A binder for the AA1-like domain-containing protein from Penicillium faced a mixed chemical problem. The site combined aromatic and aliphatic side chains, which favor burial, with acidic groups and backbone atoms, which need polar partners when water is displaced.

Target sequence: MQLTNLLPFLGLATALPATNNLANSNTITQEIAWNVSNFKLGCSSGGCYYDFNITGNGNNYTPKFSTHCKGAENKKVYCDDKNITTTVVPSGNPLWTVDVTHRWTTYLDAEHHDLATWYQEGAKNVTVVDHKPFNFTMKPTEEYGVA

Starting binder, a 94-residue minibinder: MSILDKLEKLARELISEMKNPEARQFFKDMLVPVLLLKGRGSIPLEKHAKDFGKALKKGKKIRSAFDDAPEATKKKTAEFFELAEELNRELKAQ

In silico complex, binder last:
Amino acid sequence: MQLTNLLPFLGLATALPATNNLANSNTITQEIAWNVSNFKLGCSSGGCYYDFNITGNGNNYTPKFSTHCKGAENKKVYCDDKNITTTVVPSGNPLWTVDVTHRWTTYLDAEHHDLATWYQEGAKNVTVVDHKPFNFTMKPTEEYGVA
Amino acid sequence: MSILDKLEKLARELISEMKNPEARQFFKDMLVPVLLLKGRGSIPLEKHAKDFGKALKKGKKIRSAFDDAPEATKKKTAEFFELAEELNRELKAQ
């Protein structure tokens, strides 16, 4: 009680680092991690194709997911869960960039008349050995909503 | 209740009460950055603070959209703007 009364007045002073305090007060939610498993990419005369599983742990604001993705290089694809899309592009032999987007909707009102659509997007550079599967983790680095 | 909690509560109520579509859209546009500021944690808060300020600025340009509401709703709208301006000042001081 007494500490909270002192903090409002002292918090307006320039003594506290603004970004650190705001980040600390807003970090009560579990960080999102995406786990990619069995990522495999192979190339032939017709182009390069990939196949992988991906899970997202979720938190209070972000639904969890578990899905399978496959497609051709350079093309955006929907995974089996259509809320998950991916693009896999070469970024300098033997590096590839795996881009993943998680989209979901929530209601803004109790009567379910108004929606927000939320997006989390992340990308990771990975080293690929042709046809050899491997696992890695990644996380979103961009998030926004549209209402 | 934190300032973000108050803003969320007021925005949700005002979305339900406002008949003017531009006014409803304003409160929806404000609710998005409020929710992101409350706890996403994955993305730099500076972007969400900037988006909050941009949405607030747009709301100040459409003040007539709030005129046709009942007096109780207008009072909530005034409270929302007061709190939003306070948060915006705090975010800019960060």

The binder's second helix lay across target L108, D114 and W118, while the following loop and third helix met the target strand carrying E142 and E143. All structures, and every gain, loss or tie in binding, came from computation rather than measurement. Each design introduced mutations into the incumbent, the best binder so far, and was compared with it.

## Design 1: L45M

L45M is best read as neutral for predicted binding. In the binder's third helix, leucine had rested against target L22, whereas methionine found no lasting partner and the binder shifted. That contact appeared dispensable, and the incumbent stayed.

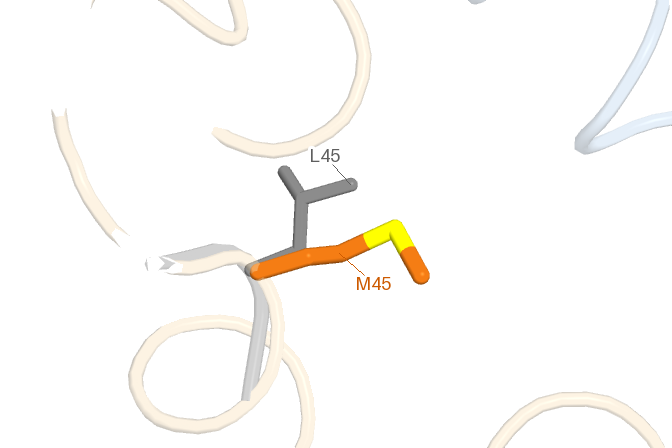
L45M, with the old side chain gray and the new one orange; target residues, blue in these close-ups, were too distant to be drawn. In every panel, a dashed line is a polar contact in that particular model; the text goes by what most predictions agree on, which may be fewer bonds.

## Design 2: L36Y and S42N

Introducing L36Y and S42N sharply decreased predicted affinity. Tyrosine kept the second-helix leucine's contacts with target W118 and E143 and added a hydrogen bond to the Y144 backbone. Asparagine, in the third helix, bonded to the backbone of target I32. These gains did not explain the loss, and the pair was discarded.

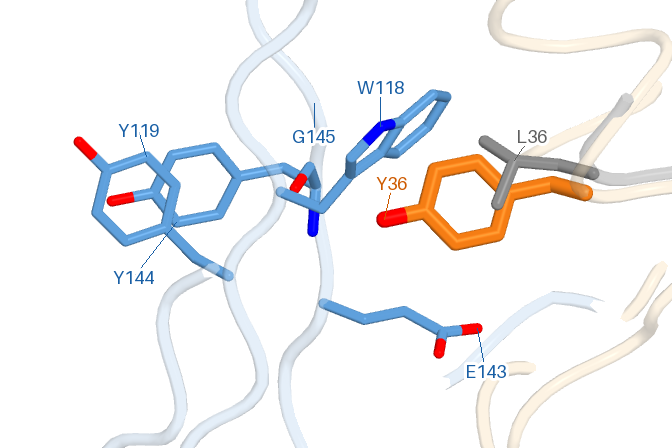
L36Y beside target W118, E143 and Y144.

## Design 3: V32E and L37Y

With V32E and L37Y, the incumbent was expected to remain by far the better binder. In the second helix, valine had packed against target W118 and G145, and the L37 backbone had bonded to target N26. The mutant could not be placed reliably. Burying a carboxylate beside tryptophan was a plausible cost, although the tyrosine could also have contributed.

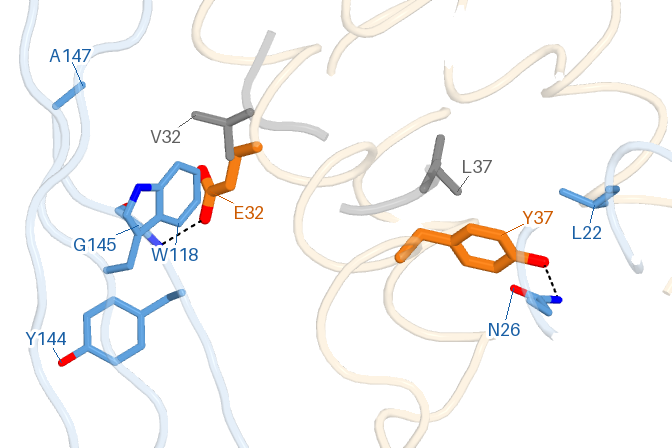
V32E and L37Y with target N26, W118 and G145.

## Design 4: L35D and K38R

L35D and K38R greatly weakened modelled binding. Both lay in the second helix. In a shifted pose, arginine leaned on target Y61, which lysine had only grazed, and aspartate replaced leucine against target W118. Stripping water from that charge may have been expensive, but the two effects were not separated.

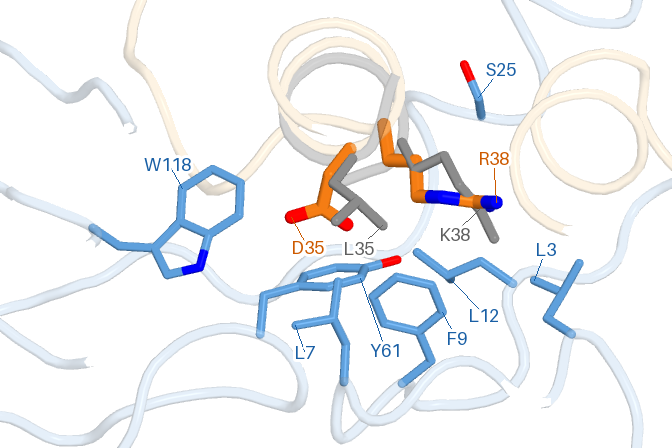
L35D and K38R with target Y61 and W118.

## Design 5: K6Q and R40G

K6Q and R40G seemed inconsequential for predicted binding and were not kept. Glutamine in the first helix merely brushed the target. Glycine removed the loop arginine's salt bridge to target E143 and its contacts with Y61 and W118. As the binder moved, its H48 hydrogen-bonded to target E143, perhaps compensating.

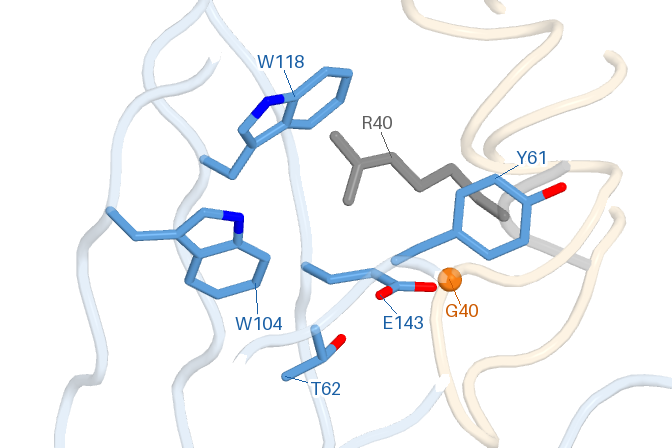
R40G near target Y61, W118 and E143.

## Design 6: L36M

L36M amounted to a large downgrade in predicted binding. Methionine touched target W118 and E143, as leucine had, and also reached Y144, so the contacts offered no explanation. Since tyrosine had also appeared in a poor design, leucine's compact, branched shape may have mattered more than reach.

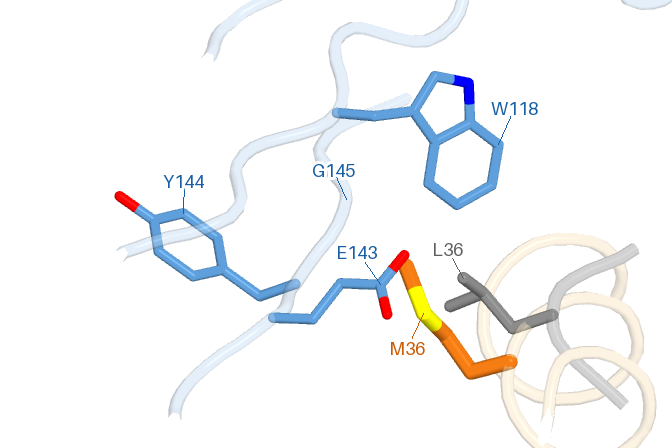
L36M beside target W118, E143 and Y144.

## Design 7: L31F and Q94L

Introducing L31F and Q94L left predicted affinity essentially unchanged. In the second helix, phenylalanine preserved the contact with target L108 and extended to W118, while the binder's last residue lost its faint contact with the target. There was apparently room for a larger hydrophobe at binder position 31, but the incumbent stayed.

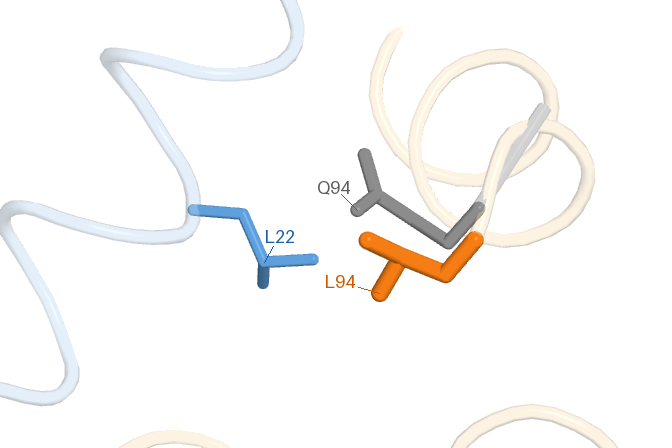
Q94L near target L22.

## Design 8: A93D

With A93D, the design was expected to match the incumbent, which was retained. Neither residue at this fourth-helix position held a contact with the target, so the new charge presumably remained in water.

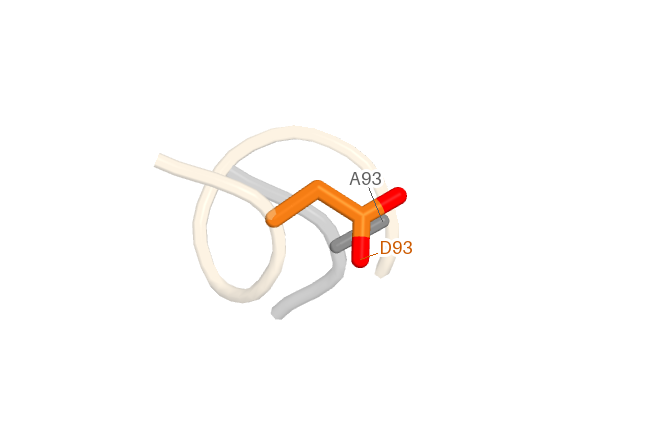
A93D, with no target residue close enough to be drawn.

## Design 9: P44Q

P44Q strengthened modelled binding. Proline, early in the third helix, had made no stable contact. In an adjusted pose, glutamine lay against target E142 and hydrogen-bonded to the E143 backbone. Its neutral amide probably suited this strand by satisfying a backbone group without adding charge among the glutamates. This design became the incumbent.

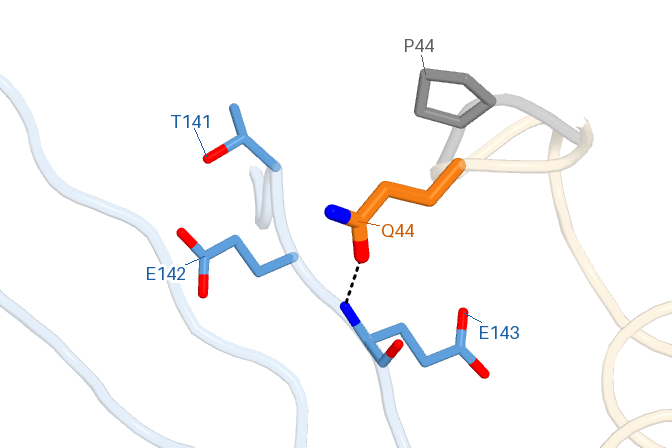
P44Q beside target T141, E142 and E143.

## Design 10: R12K and L31N

R12K and L31N appeared strongly unfavorable to predicted binding. The first-helix arginine had hydrogen-bonded to the backbones of target Y107 and L108, whereas lysine only rested against D109. Asparagine still touched target L108, but offered a polar amide to a hydrocarbon. Either mutation could have caused the loss.

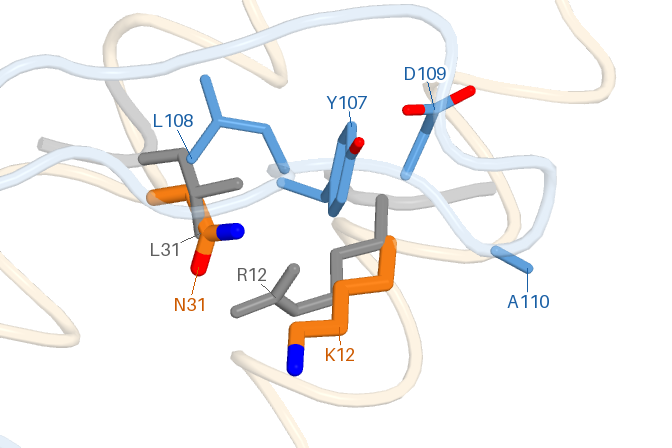
R12K and L31N with target Y107, L108 and D109.

## Design 11: I43E

I43E counted as a downgrade in predicted binding. The third-helix isoleucine had covered target P140 through E143. Glutamate gave this up for a salt bridge to target K139, and the binder shifted. An exposed ion pair apparently could not replace the lost packing.

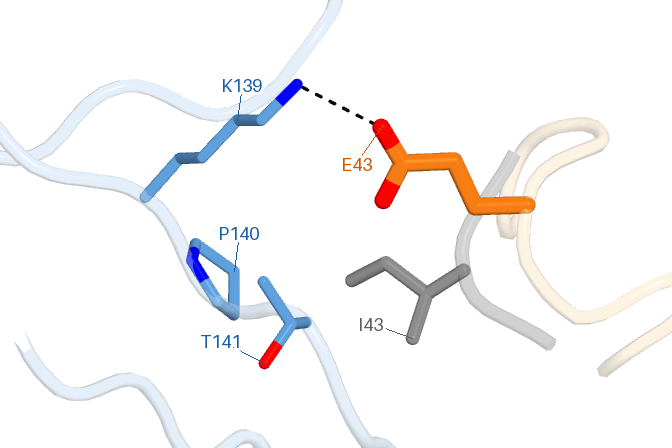
I43E with target K139, P140 and T141.

## Design 12: L35I

Introducing L35I made little difference to predicted affinity, and it was not kept. Although the pose moved, isoleucine met target W118 as leucine had. Together with the earlier aspartate design, this suggested that hydrophobicity mattered more here than exact branching.

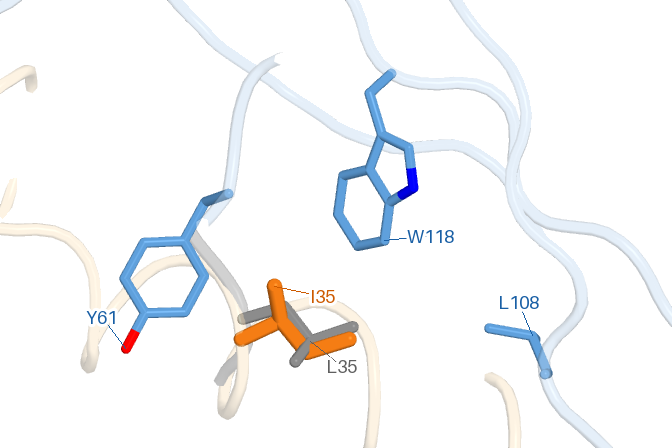
L35I with target Y61, L108 and W118.

## Design 13: G41I

With G41I, the incumbent was expected to remain the better binder. The loop glycine had skimmed target T29 and E31, while isoleucine reached target I32 in an altered pose. The added contact did not account for the decline, although branching next to the backbone may have strained the loop.

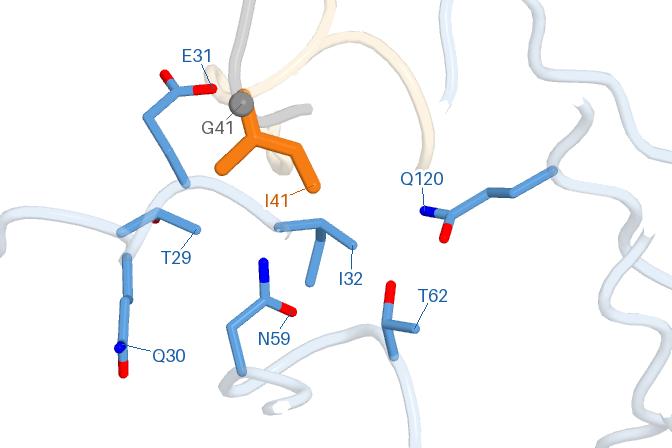
G41I with target T29, E31 and I32.

## Design 14: I43S and Q44S

I43S and Q44S weakened modelled binding. As the pose shifted, the first serine only grazed target T141, and the second lost the glutamine's contact with target E142 and its bond to the E143 backbone. These side chains were probably too short to hold the strand, though their separate costs were unknown.

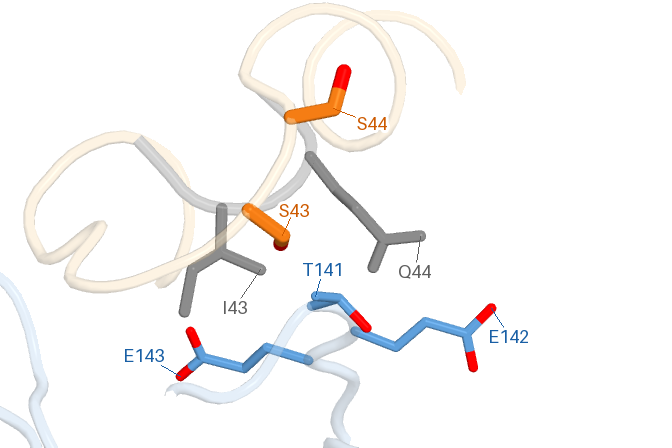
I43S and Q44S beside target T141, E142 and E143.

## Design 15: R12F

R12F seemed unfavorable to predicted binding. In a shifted pose, phenylalanine lay against target L108, D109 and A110, but its ring could not reproduce arginine's backbone hydrogen bonds. Lysine had lost them too, suggesting a need for the guanidinium group's multiple donors.

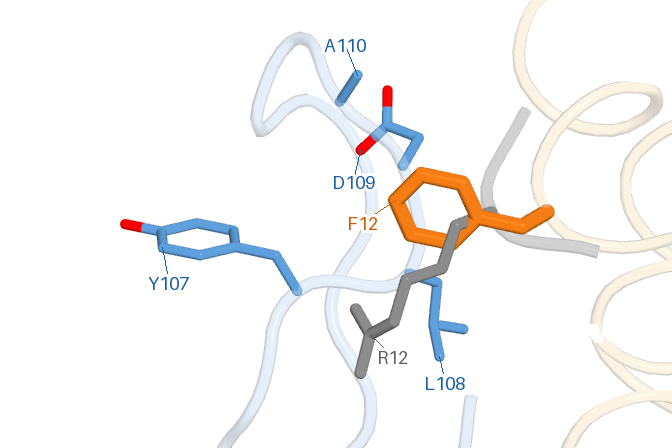
R12F beside target Y107, L108, D109 and A110.

## Design 16: R40G and G41L

R40G and G41L together were an upgrade in predicted binding. In the incumbent, the loop arginine was only brushing target T27 and T29, so little was surrendered. Leucine settled against target I32, P140, T141 and E143, and its backbone hydrogen-bonded to E143. The binder repositioned, its I43 retaining only target T141 while its Q44 gained a bond to the T141 backbone.

Leucine branches farther from the backbone than isoleucine, and the neighboring glycine may have let the loop accommodate it. G41L was never tested alone, however, so the credit belonged to the pair. This design became the incumbent.

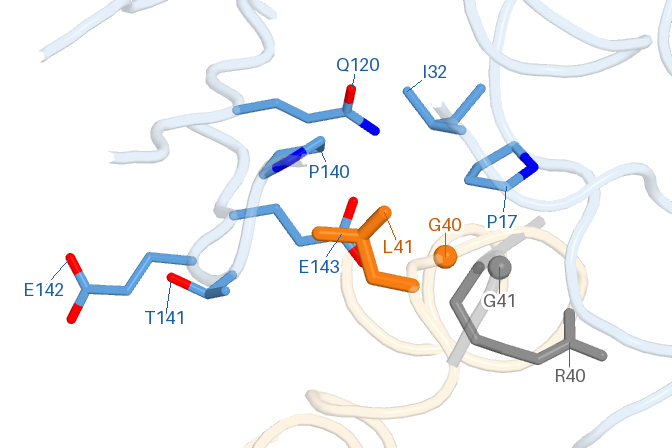
R40G and G41L with target I32, P140, T141 and E143.

## Design 17: L4M and I43V

Introducing L4M and I43V preserved predicted affinity, and the incumbent stayed. Methionine in the first helix scarcely reached target A18, and valine kept the contact with target T141 despite a change of pose. With binder L41 now covering the strand, a smaller hydrophobe apparently sufficed at position 43.

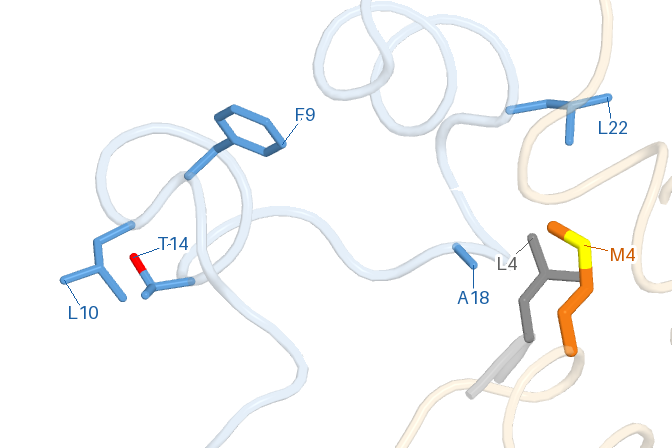
L4M with target T14, A18 and L22.

## Design 18: L36A and Q44F

With L36A and Q44F, the design was expected to fall behind the incumbent. Alanine retained target W118 but lost E143 and Y144. Phenylalanine spread over target P140 through E143 but forfeited glutamine's backbone hydrogen bonds, and the binder shifted. Either loss could have mattered, and neither mutation was kept.

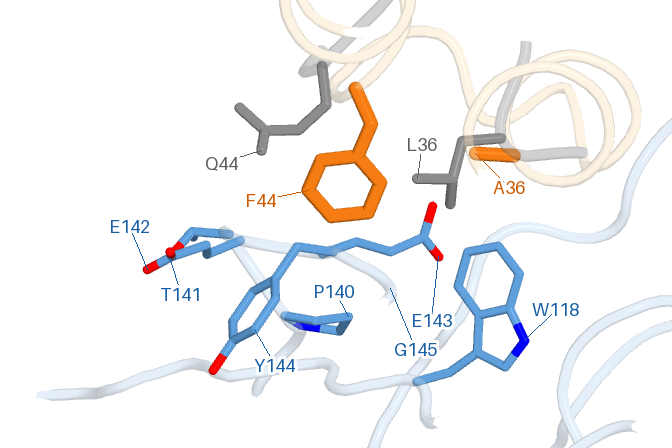
L36A and Q44F with target W118 and the stretch from P140 to G145.

## The resulting binder

Design 16, carrying R40G, G41L and P44Q, was the best overall. Its interface was modelled with confidence, and it was predicted to bind far better than the starting design.

Final sequence: MSILDKLEKLARELISEMKNPEARQFFKDMLVPVLLLKGGLSIQLEKHAKDFGKALKKGKKIRSAFDDAPEATKKKTAEFFELAEELNRELKAQ

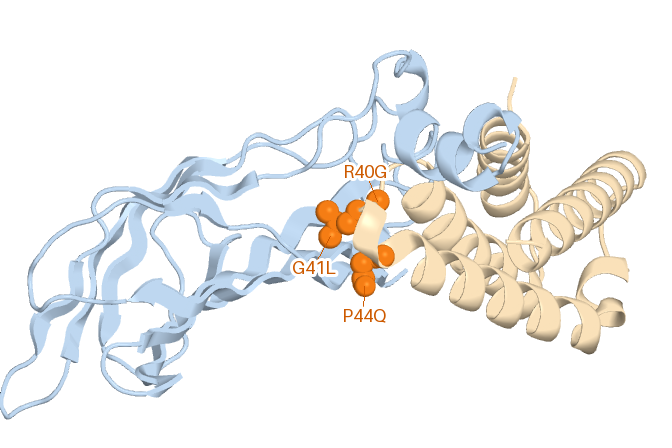
The final complex, with the target pale blue, the binder pale orange and the side chains that differ from the start as orange spheres.

The predictions favored a hydrophobic face at binder positions 31, 32, 35 and 36 against target L108 and W118, with leucine preferred at 36 and some latitude at 31 and 35. Beside it, they favored arginine at binder position 12 for the target's Y107 and L108 backbone. Binder R24 and K28 formed salt bridges with target D114, although neither was varied.

Along target P140 through E143, the predictions favored binder G40 paired with L41, a hydrophobe at 43 and a hydrogen-bonding glutamine at 44. They argued against charged or polar groups on the hydrophobic face, isoleucine at 41 beside R40, and trading backbone hydrogen bonds for aromatic bulk.